User: A leucine near the end of this Pseudomonadota chorismate mutase sequence sits ringed by nanobody side chains. How is the interface built around it?

Target: MERLNATRELEKFRVTIDNLDAALIHLLAERFRCTDAVGELKAKSGLPPKDEGREARQFARARDLATASNADPAVVENILKAVIHEVVKKHERIAAENLSR

Starting nanobody: ELQLVESGGGLVQAGGSLTVSCAASGFTLSKFITGWSRQAPGKERELVAMIFPSGHTYYADTVEGRFTISRDNAKNTLYLQMNSLKPEDTAMYYCVAKEQGSPDTIEPARKYWGQGTQVTVSG

Computed backbone of the complex, before any changes:
């Protein structure tokens, strides 16, 4: 009985996490569509893929939002770093394709 | 008149090394996004390496670790040092330069090409 109740409670949390993951993935997909468009604009205009000033502002904003949301700022920043790393890699590919085209 | 002139191509044995050069005139190379593109017969052009005005570099996966792009600002010349050459590297190698844009402009940056230098890797 007690083990059955724990299993039922775990399943409730897992359903919530699954729904949150779906929302997160949709947000990431939209974010990547936007950054792909930025990458095309940068390449066309001759702007560099990496913008360290912009990255610094993004991290500062993320830490503030994490703190305001009662999330660990260091954890949130590490996740955002991974996202931005993939975006910069994509922007480099886009710039390379544009240069040769 | 803006010009890019490649030189240094030739025949080299597999595993060998070769440096190709691109002399620029009519503009300051270090203010442009510059790179090397190559085209083998029957294939599309592909970027090999690029260097930004900041000095940041990018390499195609197929050449990373073997090729080095560099710029001599005093000579206004772009270089590609190619090591550990393979028959697959056989191609016409083109120098390309693109104006660095501004965030305030809506116009595409202008791009300029050299006439190419042939690199042939045998064996």
């Amino acid at each position: 009985m007690e083990r059955l109740n724990a299993t039922r409670e775990l399943e409730k949390f897992r359903v919530t996490i699954d729904n949150l993951d779906a929302a997160l993935i949709h947000l990431l997909a939209e974010r990547f569509r936007c950054t792909d468009a930025v990458g095309e604009l940068k390449a066309k205009s001759g702007l560099p893929p990496k913008d360290e000033g912009r990255e610094a502002r993004q991290f500062a904003r993320a830490r503030d939002l994490a703190t305001a949301s009662n999330a660990d700022p260091a954890v949130v920043e590490n996740i955002l770093k991974a996202v931005i790393h993939e975006v910069v890699k994509k922007h480099e590919r886009i710039a390379a394709e544009n240069l040769s085209r | 008149e803006l010009q890019l002139v490649e030189s240094g191509g030739g025949l080299v044995q597999a595993g060998g090394s070769l440096t190709v050069s691109c002399a620029a005139s009519g503009f300051t190379l270090s203010k442009f996004i510059t790179g090397w593109s190559r085209q083998a017969p029957g294939k599309e052009r592909e970027l090999v390496a690029m260097i930004f005005p900041s000095g940041h570099t990018y390499y195609a996966d197929t050449v990373e670790g073997r090729f080095t792009i560099s710029r001599d600002n005093a000579k206004n010349t772009l270089y590609l040092q190619m090591n550990s050459l393979k028959p697959e590297d056989t191609a016409m190698y083109y120098c390309v330069a693109k104006e660095q844009g501004s965030p305030d402009t809506i116009e595409p940056a202008r791009k300029y090409w050299g006439q190419g230098t042939q690199v042939t890797v045998s064996g």

Model: That is target Leu99, on a helix facing the binder's framework, CDR2 and CDR3. CDR3 also follows target residues 43 to 47, where another helix runs into a loop. All structures and binding effects here are computed, not measured. Numbering is sequential along each chain, not an antibody scheme.

User: Taking the best design so far as the parent, what do K98V and A109G in CDR3 do?

Model: Computed binding goes down sharply. Binder Lys98 hydrogen-bonds to target Asn98 and the Ala43 backbone, while binder Ala109 pairs backbones with target Lys44. The mutant has no reliable pose, and the edits' effects cannot be separated.

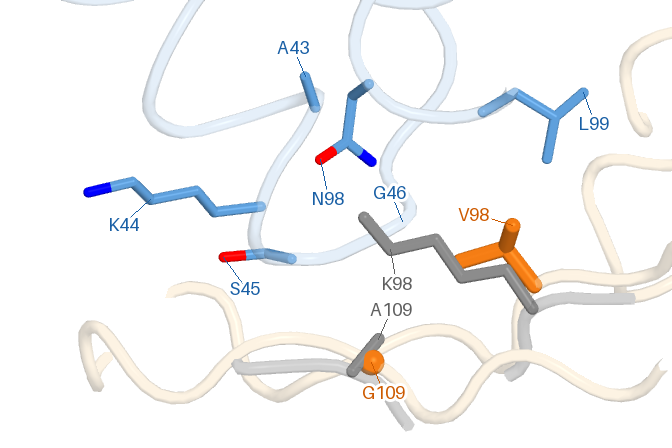
K98V and A109G, with old side chains gray, new ones orange, and target residues including Ala43, Lys44 and Asn98 blue. In every panel, a dashed line is a polar contact in that particular model; the description keeps to bonds found in a majority of the models.

User: What about H56R in CDR2 with E107R in CDR3?

Model: The pair is predicted to strengthen binding and joins the parent. Binder His56's hydrogen bond to target Glu92 becomes an arginine salt bridge. Binder position 107, previously without steady contact, now grazes target Lys44 and Ser45, while binder Phe52 loses target Pro48. The salt bridge plausibly helps, though neither edit is tested alone.

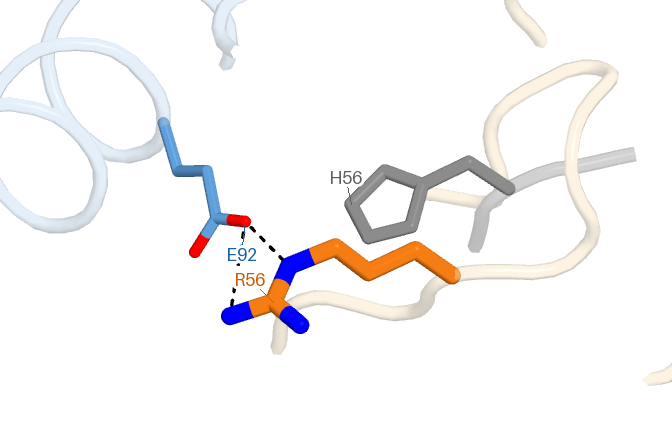
H56R beside target Glu92.

User: And G35K in CDR1?

Model: This mutant is predicted to bind far worse, with no dependable placement. Binder Gly35 lightly touches target Leu99, so lysine probably lacks room there.

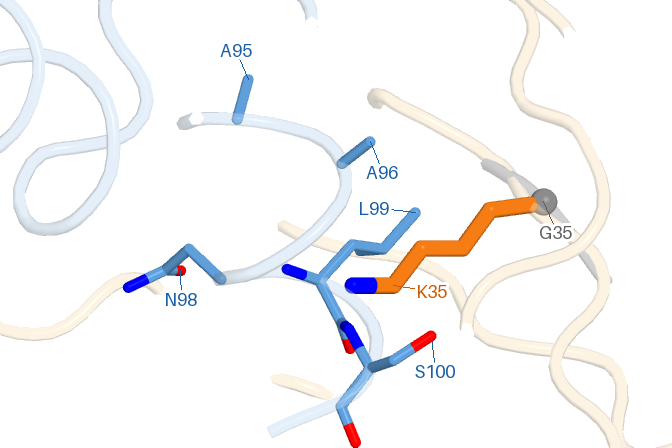
G35K laid onto the parent's pose, near target Ala96, Leu99 and Ser100.

User: How do K98Q, S102D and A109T in CDR3 fare?

Model: Computed binding goes up, and all three carry forward. Binder Gln98 gives up lysine's packing on target Leu99, keeps its hydrogen bonds and adds one to the target Lys44 backbone. Binder Thr109 retains alanine's contacts and bonds to the target Gly46 backbone, while binder Arg107's backbone gains a bond to target Ser45. Binder Asp102, like serine, only skims target Leu47. The richer hydrogen bonding may explain the joint gain.

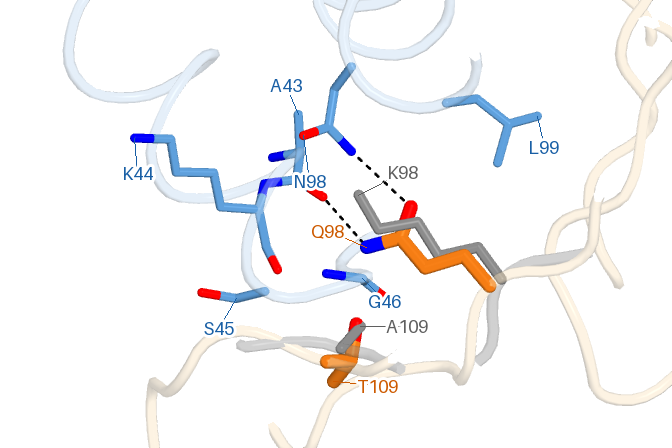
K98Q and A109T with target Ala43, Lys44, Gly46 and Asn98.

User: What happens with G101L in CDR3?

Model: It is predicted to weaken binding greatly. Binder Gly101 forms backbone hydrogen bonds with target Ser45 and Gly46, which leucine merely brushes. Binder Gln98, Ile106 and Arg107 lose contacts too. Having no side chain probably lets glycine bring the backbones together.

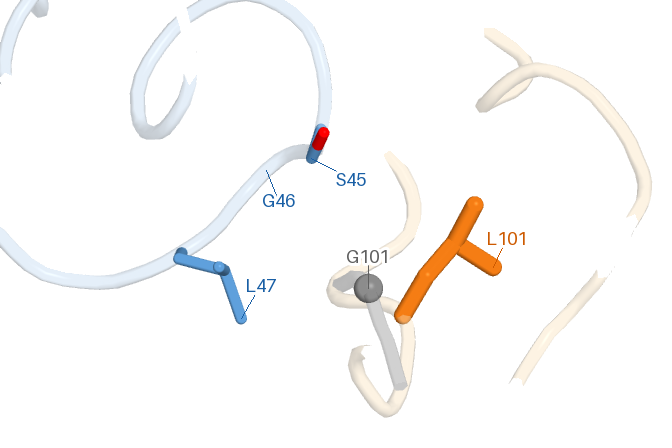
G101L beside target Ser45, Gly46 and Leu47.

User: And M50Y in CDR2 with D102L in CDR3?

Model: Computed binding drops steeply, and no trustworthy pose emerges. Binder Met50 rests on target Ala95, Ala96 and Leu99, whereas binder Asp102 hardly makes contact. A rigid ring may fit that helix poorly, but either edit could be responsible.

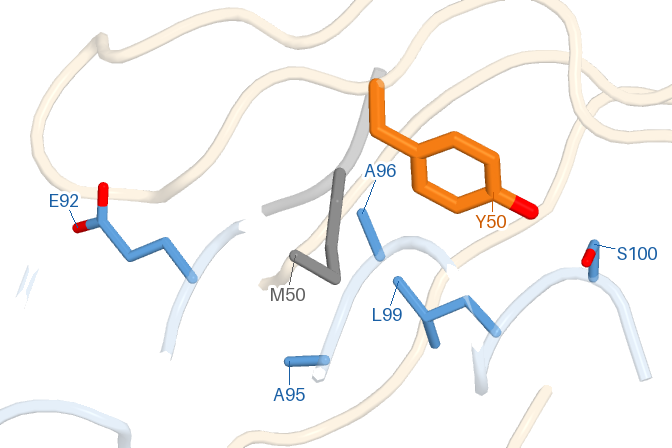
M50Y near target Ala95, Ala96 and Leu99.

User: What of Q98L, Q100E and G101N, all in CDR3?

Model: Predicted binding is much worse, and the pose is uncertain. Binder Gln100 only grazes the target, but Gln98 and Gly101 both hydrogen-bond to its backbone. Leucine lacks the polar tip and asparagine adds bulk, so either could disrupt that network.

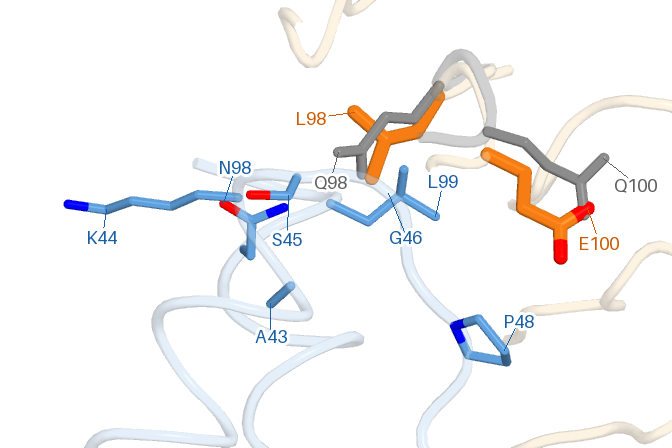
Q98L and Q100E laid onto the parent's pose, near target Ala43 to Gly46 and Asn98.

User: What does I106L in CDR3 do?

Model: Computed binding goes down. Binder Ile106 lies against target Leu41, and leucine trades that for a backbone hydrogen bond to target Ser45. Isoleucine's branching seems better suited to the hydrophobic contact.

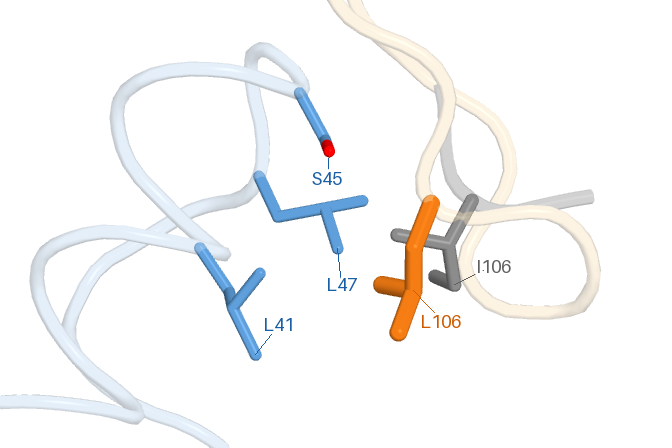
I106L with target Leu41, Ser45 and Leu47.

User: And Q98N?

Model: The mutant is predicted to bind far worse and cannot be placed reliably. Asparagine keeps the amide but is one carbon shorter, probably too short to link target Asn98 with the Ala43 and Lys44 backbone as binder Gln98 does.

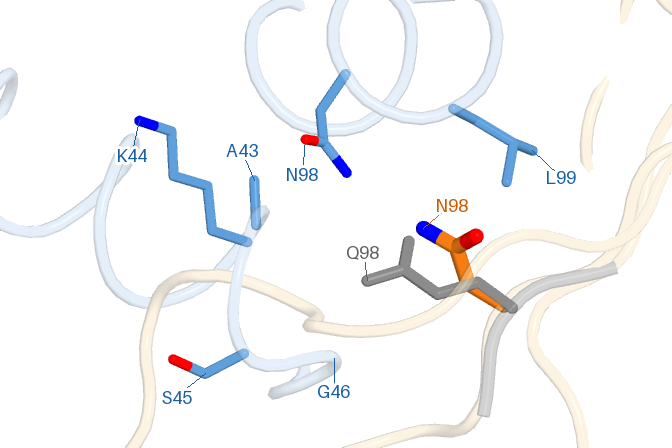
Q98N laid onto the parent's pose, near target Ala43, Lys44 and Asn98.

User: How about Q98S with K111Q, also in CDR3?

Model: Together they are predicted to weaken binding severely, leaving no credible pose. Binder Lys111 lies against target Leu99 and bonds to the backbone of target Asn98 and Arg101. Both edits shorten a hydrogen-bonding side chain, so lost reach may matter at either position.

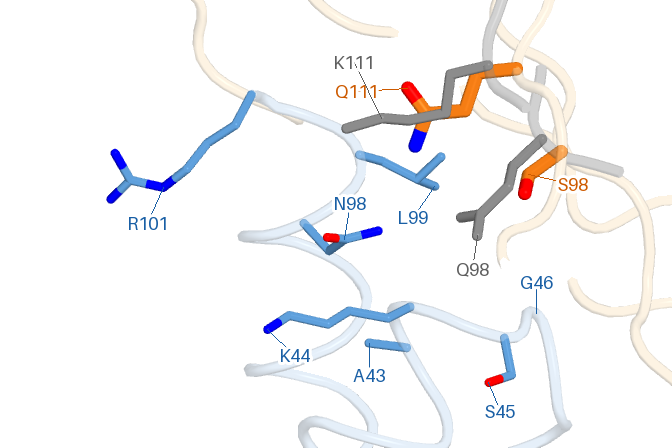
Q98S and K111Q near target Lys44, Asn98, Leu99 and Arg101.

User: What follows from F52S in CDR2 and V96L in CDR3?

Model: A large fall in computed binding, with no settled pose. Binder Phe52 covers target Pro49, and binder Val96 meets target Leu99. Serine may leave a gap, or leucine may crowd its neighbours.

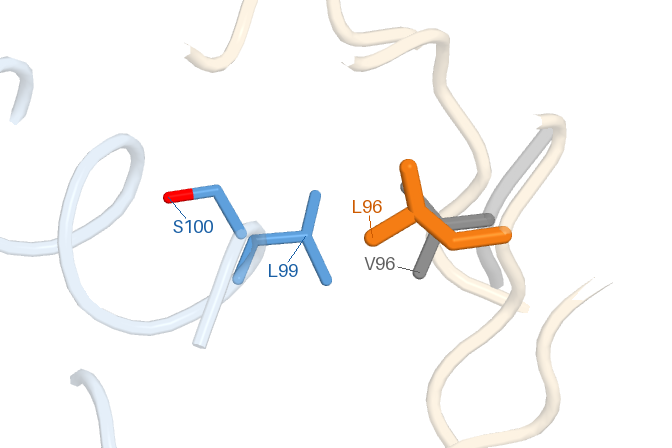
V96L beside target Leu99 and Ser100.

User: And M50L, V96N and G101F?

Model: Computed binding goes far down, and the placement is unreliable. Binder Met50 and Val96 both touch target Leu99, which polar asparagine would suit poorly. Phenylalanine also adds bulk where binder Gly101 meets the target backbone. Any of these could contribute.

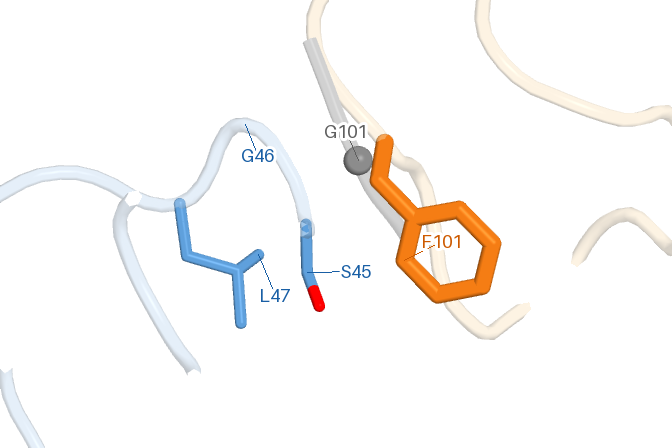
G101F laid onto the parent's pose, near target Ser45, Gly46 and Leu47.

User: What about F52L and Y58R in CDR2?

Model: This mutant is predicted to bind worse. Binder Leu52 still contacts target Pro49. Binder Arg58 keeps tyrosine's contacts with target Glu92 and Arg93 but loses Ala96, and its positive charge near Arg93 may cause repulsion. Elsewhere, binder Ile33 gains target Leu99, and binder Arg107 loses its bond to target Ser45. Neither edit is isolated.

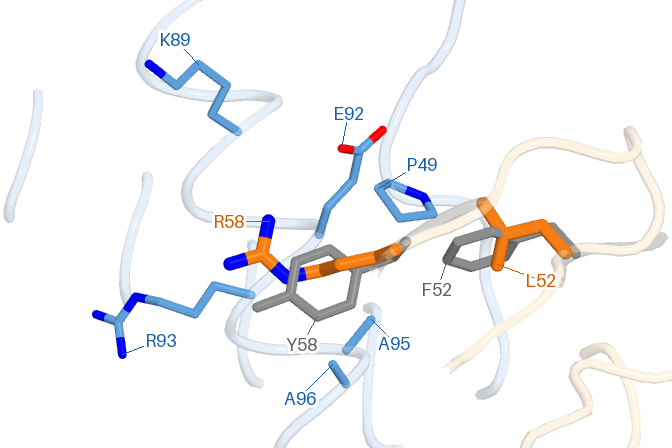
F52L and Y58R with target Pro49, Glu92, Arg93 and Ala96.

User: How do M50I, R56K and T109Q turn out?

Model: They are predicted to weaken binding greatly. Binder Lys56 preserves the salt bridge, but Ile50 loses target Ala95, which binder Phe52 picks up. Binder Gln109 loses the bond to target Gly46, and binder Leu47 leaves target Leu99. These losses may add up.

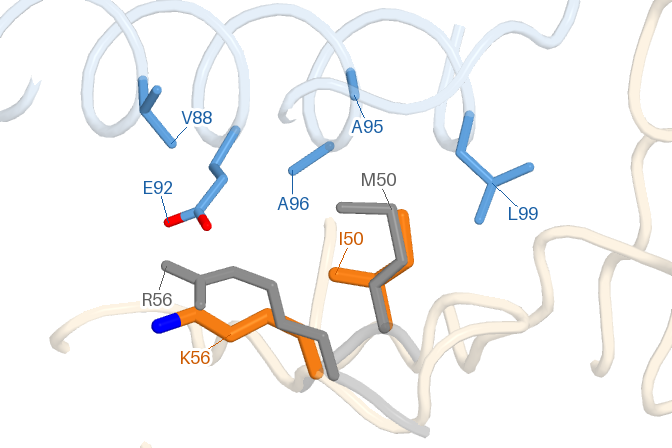
M50I and R56K near target Glu92, Ala95 and Leu99.

User: And F52W?

Model: Computed binding goes up, making this mutant the parent. Binder Trp52 keeps phenylalanine's contact with target Pro49 and also reaches target Glu92. The larger ring appears to bridge loop and helix.

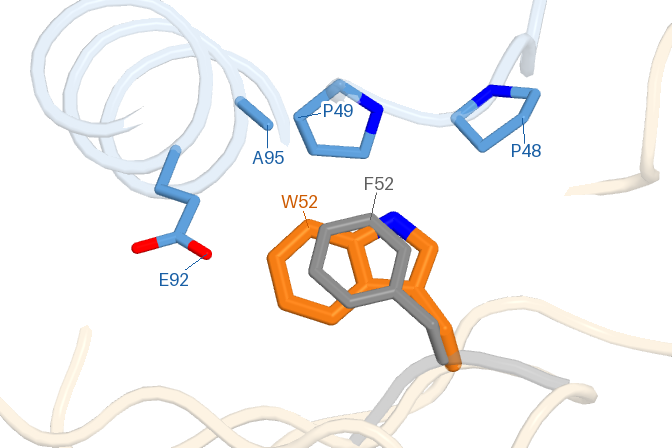
F52W with target Pro49 and Glu92.

User: What do V96W, P108W and T109N in CDR3 do?

Model: The mutant is predicted to bind much worse, without a convincing pose. Tryptophan may be too large where binder Val96 meets target Leu99, or where binder Pro108 skims target Lys44 and Ser45. Asparagine might also miss binder Thr109's bond to target Gly46.

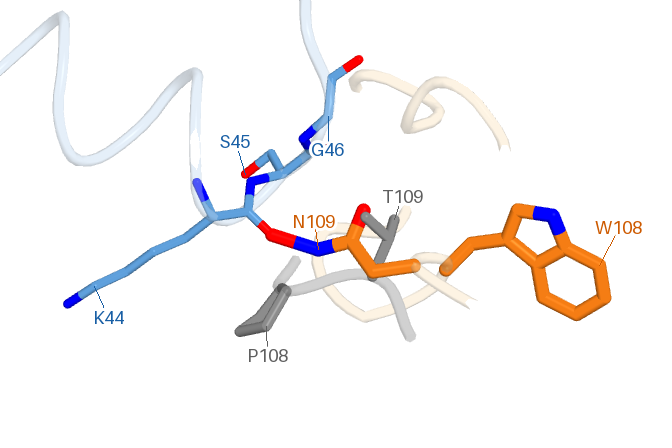
P108W and T109N near target Lys44, Ser45 and Gly46.

User: Which design is best overall?

Model: The one carrying F52W, H56R, K98Q, S102D, E107R and A109T. It is predicted to bind far better than the start, with moderate confidence in the modelled interface.

Final nanobody: ELQLVESGGGLVQAGGSLTVSCAASGFTLSKFITGWSRQAPGKERELVAMIWPSGRTYYADTVEGRFTISRDNAKNTLYLQMNSLKPEDTAMYYCVAQEQGDPDTIRPTRKYWGQGTQVTVSG

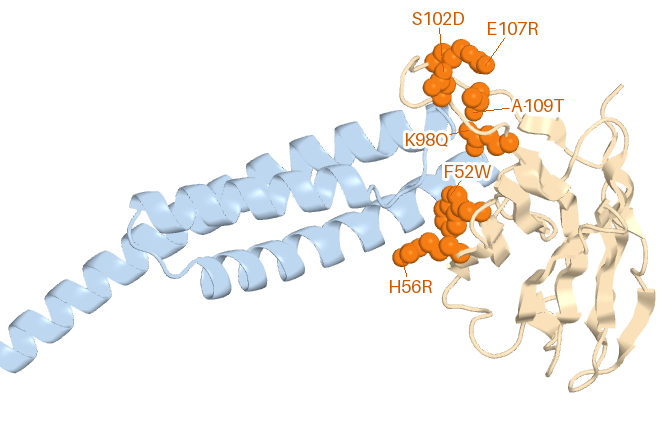
The final complex, with the target pale blue, the binder pale orange and side chains that differ from the start as orange spheres.

User: What does this target want from a binder?

Model: The predictions favor a snug hydrophobic surround for target Leu99, made by binder Leu47, Met50 and Val96, with Gly35 leaving room. Near target Glu92, they favor a large aromatic at binder position 52, and the best design has a positive charge at 56 and tyrosine at 58.

Along target residues 43 to 46, they favor hydrogen bonds to the backbone: a polar side chain with glutamine's reach at binder position 98, glycine at 101 and probably threonine at 109. Binder Ile106 covers target Leu41, and binder Lys111 holds the backbone around target Asn98.

They argue against bulk at binder positions 35 and 101, shortening 98, and leucine at 106. Less certainly, since those edits come in groups, they also disfavor replacing binder Met50, enlarging Val96, or putting positive charge at 58 beside target Arg93.